Designing a minibinder against a Cohaesibacter universal stress protein

The target is a nucleotide-binding universal stress protein of the UspA family, from Cohaesibacter.

Target sequence: MVNKILVAIDIEHRDSAVRALKQAKLLAEACDAEIHVCFVLAYGFYDYVKPFLVEEVLKDTIANVKVELVGVIRQAGLSDEFVSRHVLKGGVHQQILLLAEKLKPAYIVLNGHSPDATSGVTGPVTAHIARLAPCNLLIVK

Starting minibinder sequence: MSEKEKKLMEEITKKIQKAQKKMAENPESLEEAEEIINEIEEDVEKMPSGKVLLKNVVKALRKQLKKAKQ

The two are predicted to dock like this:
Amino acid sequence: MVNKILVAIDIEHRDSAVRALKQAKLLAEACDAEIHVCFVLAYGFYDYVKPFLVEEVLKDTIANVKVELVGVIRQAGLSDEFVSRHVLKGGVHQQILLLAEKLKPAYIVLNGHSPDATSGVTGPVTAHIARLAPCNLLIVK
Amino acid sequence: MSEKEKKLMEEITKKIQKAQKKMAENPESLEEAEEIINEIEEDVEKMPSGKVLLKNVVKALRKQLKKAKQ
């Protein structure tokens, strides 16, 4: 039985994503755990762009995201060969929670960077996960 | 999504449709289509999130433009 750490990052906020991965590295070393990294390609208000998301554009986007994930992983001092990578599509907190149900990680690590995290209350994604997570949660600021 | 974010997405969507129509109309419209794509790219940089998808939509529009110029 291998412990797992699920790290949900936002590659559009690279510095905070790297900080979250560095903390996840320390936690994984302490727990003798595998690291799983995910990024959710949010379909939030994408009804507006849905007609333009033909299969080829979506495939190219996923490929570019995978390349960007490797860059963030390496910048955090991790070998991308030993980090499992997950590119998810849909609602951000829902997809993170679904993956957590599948992986059953010991911890979910979130970067606390959010446009709405301005008052000591975490952003909407973080708040939803804190309420619903099936395991321990680490919020990296 | 904030009201400002929603309005920016609506503007981006309208511009995407306009650029695609201009590229499909005739060769004389291709310079106008390019100007619209440049505006879309600027608007995408203002988005607080979703840039990964939107940047790839812009990339696809520029590919369409390049093909139409041939």
């Amino acid at each position: 039985m291998v412990n797992k750490i699920l790290v949900a990052i936002d590659i559009e906020h690279r510095d905070s994503a790297v900080r979250a991965l560095k903390q996840a590295k320390l936690l994984a070393e302490a727990c003798d755990a595998e690291i799983h990294v995910c990024f959710v390609l949010a379909y939030g208000f994408y009804d507006y762009v849905k007609p333009f998301l033909v299969e080829e554009v979506l495939k190219d986007t996923i490929a570019n995201v995978k390349v960007e994930l490797v860059g963030v992983i390496r910048q955090a001092g991790l070998s991308d060969e030993f980090v499992s990578r997950h590119v998810l599509k849909g609602g951000v907190h829902q997809q993170i929670l679904l993956l957590a149900e599948k992986l059953k990680p010991a911890y979910i690590v979130l970067n606390g960077h959010s446009p709405d995290a301005t008052s000591g209350v975490t952003g909407p994604v973080t708040a939803h996960i804190a309420r619903l997570a099936p395991c321990n949660l680490l919020i990296v600021k | 999504m904030s009201e400002k974010e929603k309005k920016l997405m609506e503007e981006i969507t309208k511009k995407i449709q306009k650029a695609q129509k201009k590229m499909a109309e005739n060769p004389e419209s291709l310079e106008e289509a390019e100007e619209i794509i440049n505006e879309i790219e600027e608007d995408v940089e203002k988005m607080p999130s979703g840039k990964v998808l939107l940047k790839n939509v812009v990339k696809a529009l520029r590919k369409q433009l390049k093909k139409a110029k041939q």

Every structure and binding effect described here is a computer prediction, not a measurement.

1. The starting design has no reliable pose, so L53 and L54 in its third helix have no assignable partners. Is the variant with L53I and L54M predicted to be the better binder? Yes, by far, and it becomes the incumbent, the best design so far. I53 rests against target F39, L41 and F45, and its backbone hydrogen-bonds to target E12. M54 meets target V49. The new shapes probably suit this hydrophobic patch, though neither replacement can be credited alone.

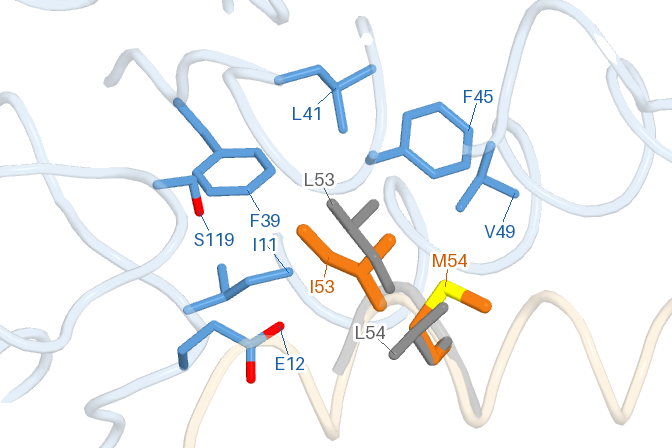
L53I and L54M near target E12, F39, L41, F45 and V49, with old side chains gray, new ones orange and target residues blue. Throughout, dashed lines are the polar contacts of just the one model drawn; only those that persist from model to model count as bonds in the text.

2. Binder Q20, in the first helix, hydrogen-bonds to the backbone of target F52 and V54, while binder V57, in the third, touches target T61. Are Q20K and V57A together harmful or helpful to the modelled complex? Very harmful. The binder shifts, K20 keeps only the bond to F52, and A57 touches target L53 instead. Losing glutamine's amide or valine's bulk could be responsible.

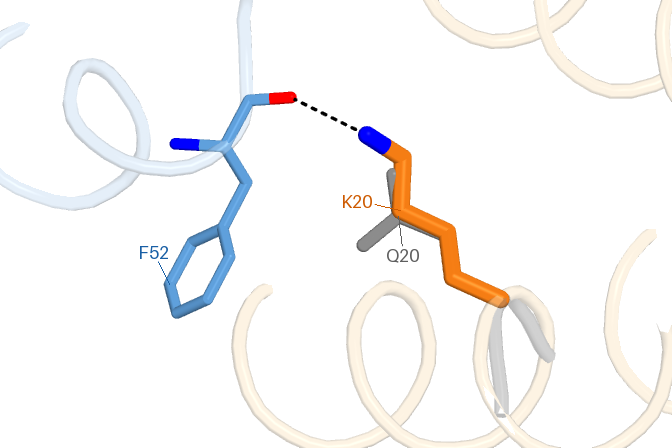
Q20K beside target F52.

3. Binder I16, in the first helix, leans on target L53. Is I16T cause for worry or for hope? Worry, since binding is predicted to worsen. T16 only grazes that leucine, and binder V52 loses touch with target E68, although binder V57 now reaches target L53. A smaller, more polar side chain probably covers this hydrophobic spot less well.

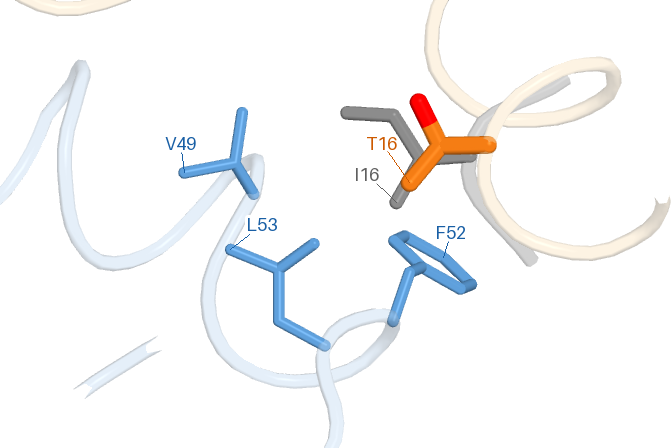
I16T with target V49, F52 and L53.

4. Binder M1, at the chain's tip, touches target Y48, and binder V57 touches target T61. Is the variant with M1R and V57Y predicted to strengthen or weaken binding? To weaken it greatly. R1 finds no lasting partner, and Y57 lies against target F52 and V57 in a shifted pose that costs binder Q17 and Q20 their hold on target F52. The large ring may crowd the first helix aside, but its effect cannot be separated from that of M1R.

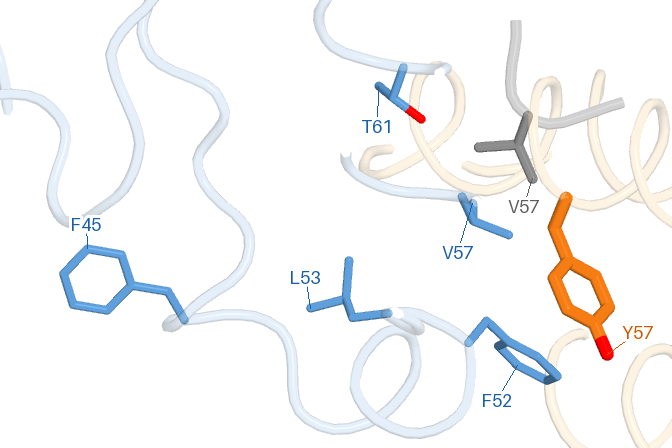
V57Y among target F45, F52, L53, V57 and T61.

5. Binder K63, in the third helix, forms a salt bridge with target D60. How does K63R change predicted binding? It erodes it badly. R63 bridges to both target E56 and D60, but the binder moves, breaking Q20's bonds to the target backbone and parting I16 from target L53. The added salt bridge apparently cannot make up for what the first helix loses.

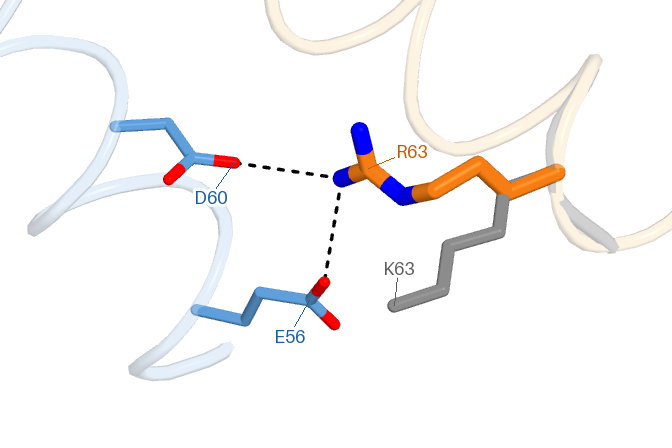
K63R with target E56 and D60.

6. Next to that bridge between K63 and target D60, binder Q64 brushes target V54 and V57. Is the variant with K63E and Q64N predicted to bind better? No, far worse. Neither new residue keeps a steady contact, and the pose shifts, again at the expense of binder I16 and Q20. Glutamate would be expected to repel target E56 and D60, though the shorter N64 may also contribute.

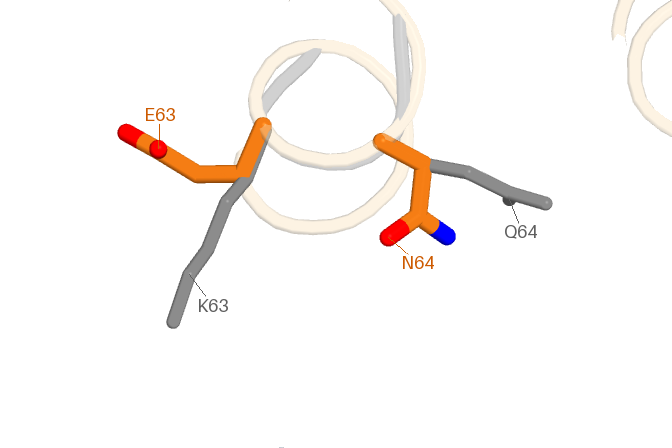
K63E and Q64N, with no target residue near enough to be drawn.

7. Binder M1 touches target Y48, and K51, in the third helix, hydrogen-bonds through its backbone to target E12. Are M1W and K51R harmful or helpful to the predicted complex? Severely harmful. The variant has no dependable pose, so there are no new contacts to interpret. Both side chains grow larger, but it is unclear whether either one clashes.

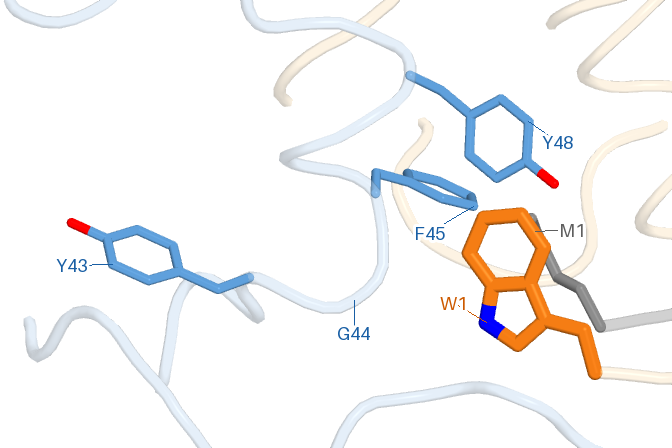
M1W near target Y43, G44, F45 and Y48.

8. Binder S49 sits in the loop before the third helix and has no steady contact with the target. Should S49A raise hopes or worries? Worries, as binding is predicted to fall sharply. A49 just skims target F45, and the binder settles differently, with Q20's bonds to the target backbone gone. Serine's hydroxyl may help shape the start of the helix, in which case it matters without gripping the target itself.

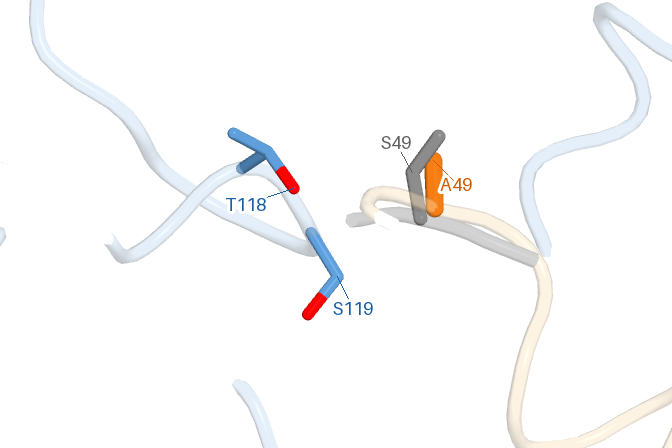
S49A near target T118 and S119.

9. In the third helix, binder V52 touches target I11, E12 and E68 and makes a backbone hydrogen bond to E12, while M54 touches target V49. Do V52I and M54V strengthen or weaken predicted binding? They weaken it greatly. In a shifted pose, I52 keeps I11 and E12 as neighbors and trades E68 for target V65, but the hydrogen bond is gone. V54 hardly reaches target V49. Isoleucine may be too large for its site, valine too short for its own, or both.

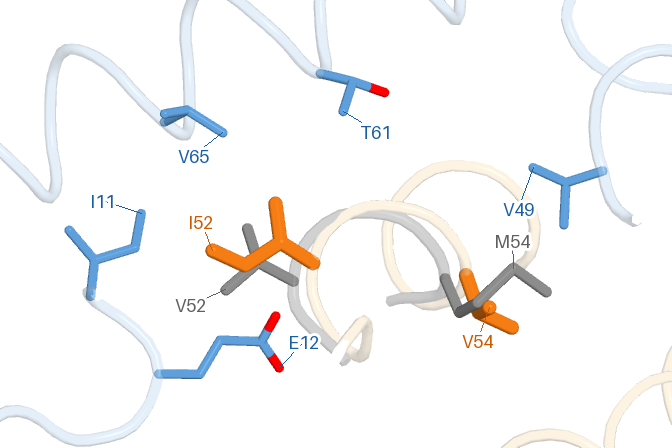
V52I and M54V with target I11, E12, V49, T61 and V65.

10. Binder K51 holds target E12 through a backbone hydrogen bond. What does K51N alone do to predicted binding? It undermines it severely, leaving no trustworthy pose. Asparagine has the same backbone atoms to offer, so the known contact does not explain the result.

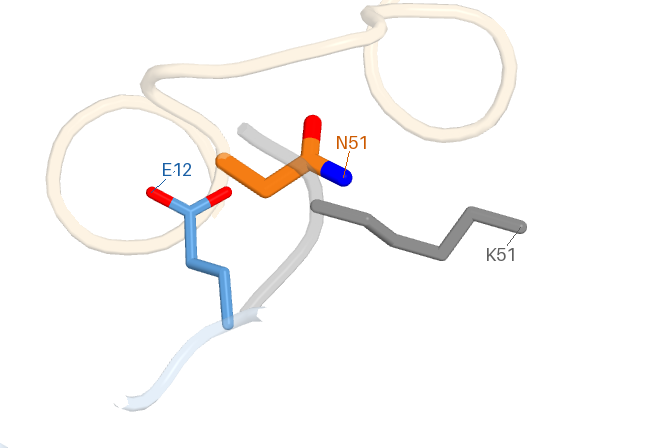
K51N beside target E12.

11. Binder A60, in the third helix, sits against target V57 and D60. Is the A60H variant predicted to be the better binder? No, it is worse. H60 touches target V54 and V57, and the pose moves, undoing the bonds from binder Q20 and the contact between binder I16 and target L53. The helices probably approach too closely here to admit a ring.

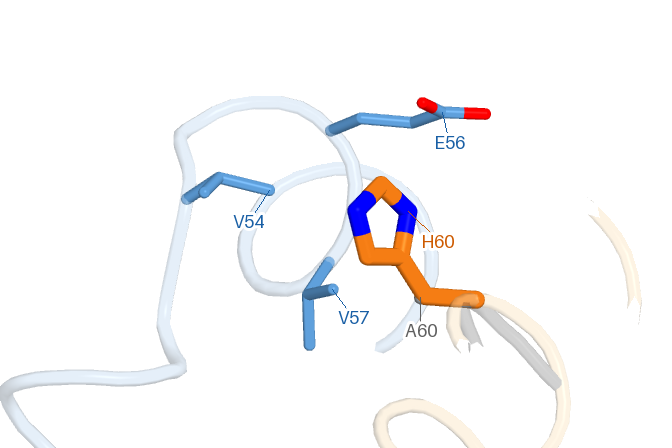
A60H with target V54, E56 and V57.

12. Binder K51 and I53 both make backbone hydrogen bonds to target E12, and I53 also touches target F39, L41 and F45. Are K51G and I53F harmful or helpful to the modelled complex? Helpful, and this variant becomes the incumbent. G51 keeps its bond without any side chain. F53 gives up its own bond and the contact with F39, but spreads across target L41, F45, Y46, V49 and T61. The ring probably fills this largely hydrophobic hollow better, although glycine may share the credit.

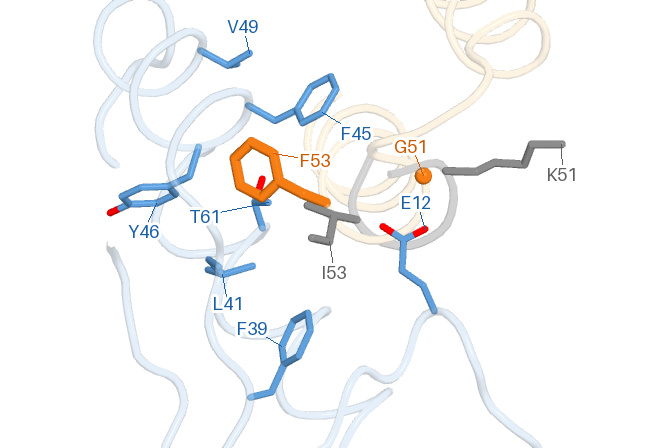
K51G and I53F with target E12, F39, L41, F45, Y46, V49 and T61.

13. In the new incumbent, binder Q64 rests on target V57. Is Q64E grounds for concern or for optimism? Concern, because predicted binding is far worse and no convincing pose remains. Glutamate is nearly the same shape as glutamine, so charge is the likely cause. It would lie against a nonpolar valine, close to the target's acidic E56 and D60.

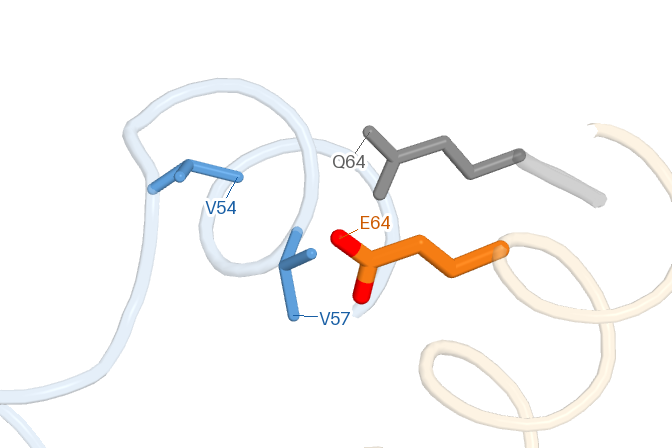
Q64E near target V54 and V57.

14. Binder T13, in the first helix, touches target Y48, V49 and F52. Is T13L predicted to strengthen or weaken binding? To strengthen it, and the variant takes over as incumbent. L13 has the same partners, but probably suits their aromatic and aliphatic surfaces better than a hydroxyl-bearing threonine does. Elsewhere, binder F53 gains a backbone bond to target E12 and reaches target V65, while binder M1 and M47 let go of target F45.

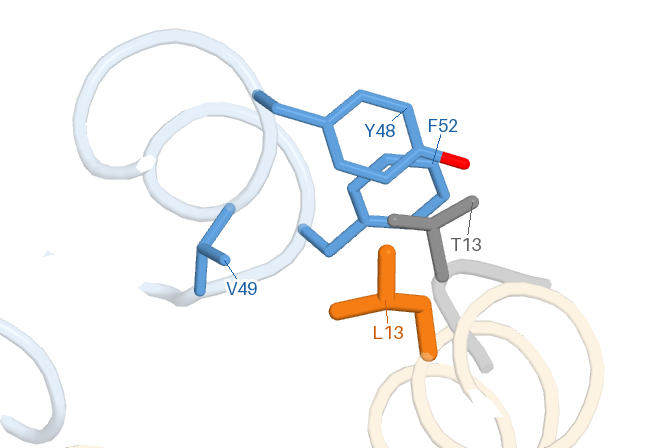
T13L against target Y48, V49 and F52.

15. Binder L13 now lies on target Y48, V49 and F52, and binder V52 touches target I11, E12 and E68, with a backbone bond to E12. How do L13M and V52I change predicted binding? They erode it drastically, and no pose can be trusted. Both variants containing V52I have fared badly, which suggests a tight site, but each carries a second replacement that could be to blame.

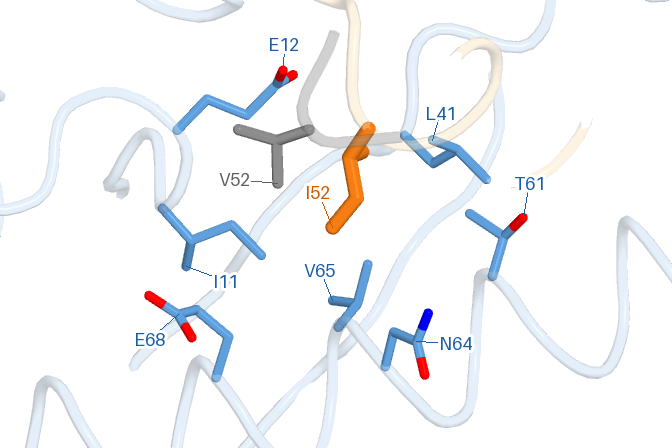
V52I among target I11, E12, L41, T61, N64, V65 and E68.

16. Binder Q20 bonds to the backbone of target F52 and V54 and touches target L53 and V54. Binder N56, in the third helix, touches and hydrogen-bonds to target N64 and E68. Is the variant with Q20F and N56L predicted to bind better? No, about the same, so the incumbent stays. F20 lies on target L53, V54 and V57. L56 keeps the backbone bond to target N64 and meets target V65, while binder K59 loses its salt bridge to target E68. New hydrophobic contact seems roughly to offset the lost polar bonds.

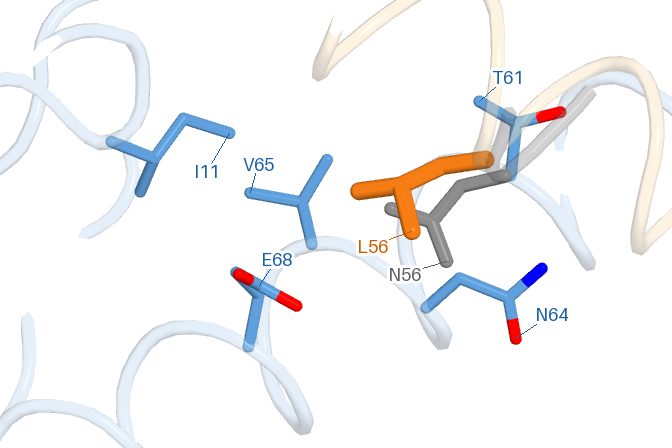
N56L with target I11, T61, N64, V65 and E68.

The best design overall is variant 14, which carries T13L, K51G, L53F and L54M relative to the start. It has a confidently modelled interface and is predicted to bind far better than the starting design.

Final sequence: MSEKEKKLMEEILKKIQKAQKKMAENPESLEEAEEIINEIEEDVEKMPSGGVFMKNVVKALRKQLKKAKQ

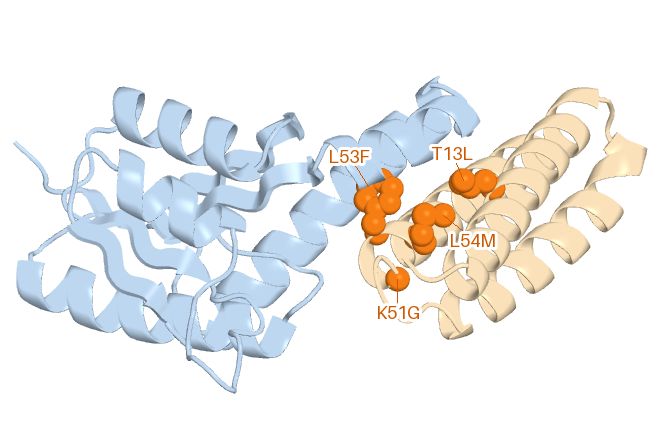
The final complex, with the target pale blue, the binder pale orange and the side chains that differ from the start as orange spheres.

The predictions favor a binder that covers the target's hydrophobic surface from L41 and F45 through V57 and T61. From the first helix, they favor leucine at 13 against target Y48, V49 and F52, and isoleucine over threonine at 16. Glutamine at 20 bonds to the target backbone, though phenylalanine is tolerated there alongside N56L. In the third helix, the favored combination is glycine at 51, valine at 52, phenylalanine at 53 and methionine at 54. The backbone of 51 to 53 holds target E12, while the side chains of 53 and 54 cover the patch around target F45 and V49. Farther along, small side chains at binder 57 and 60 fit against the target helix, and binder lysines 59, 63 and 67 pair with target E68, D60 and E56, respectively.

The predictions disfavor negative charge on the binder near that acidic stretch, a ring at 60, arginine at 63, asparagine at 51 and alanine in place of S49. Isoleucine at 52 and alanine or tyrosine at 57 are suspect, though seen only in paired replacements. Above all, the models favor keeping both helices seated, since the variants that gain a local contact while shifting the whole binder are all predicted to bind worse.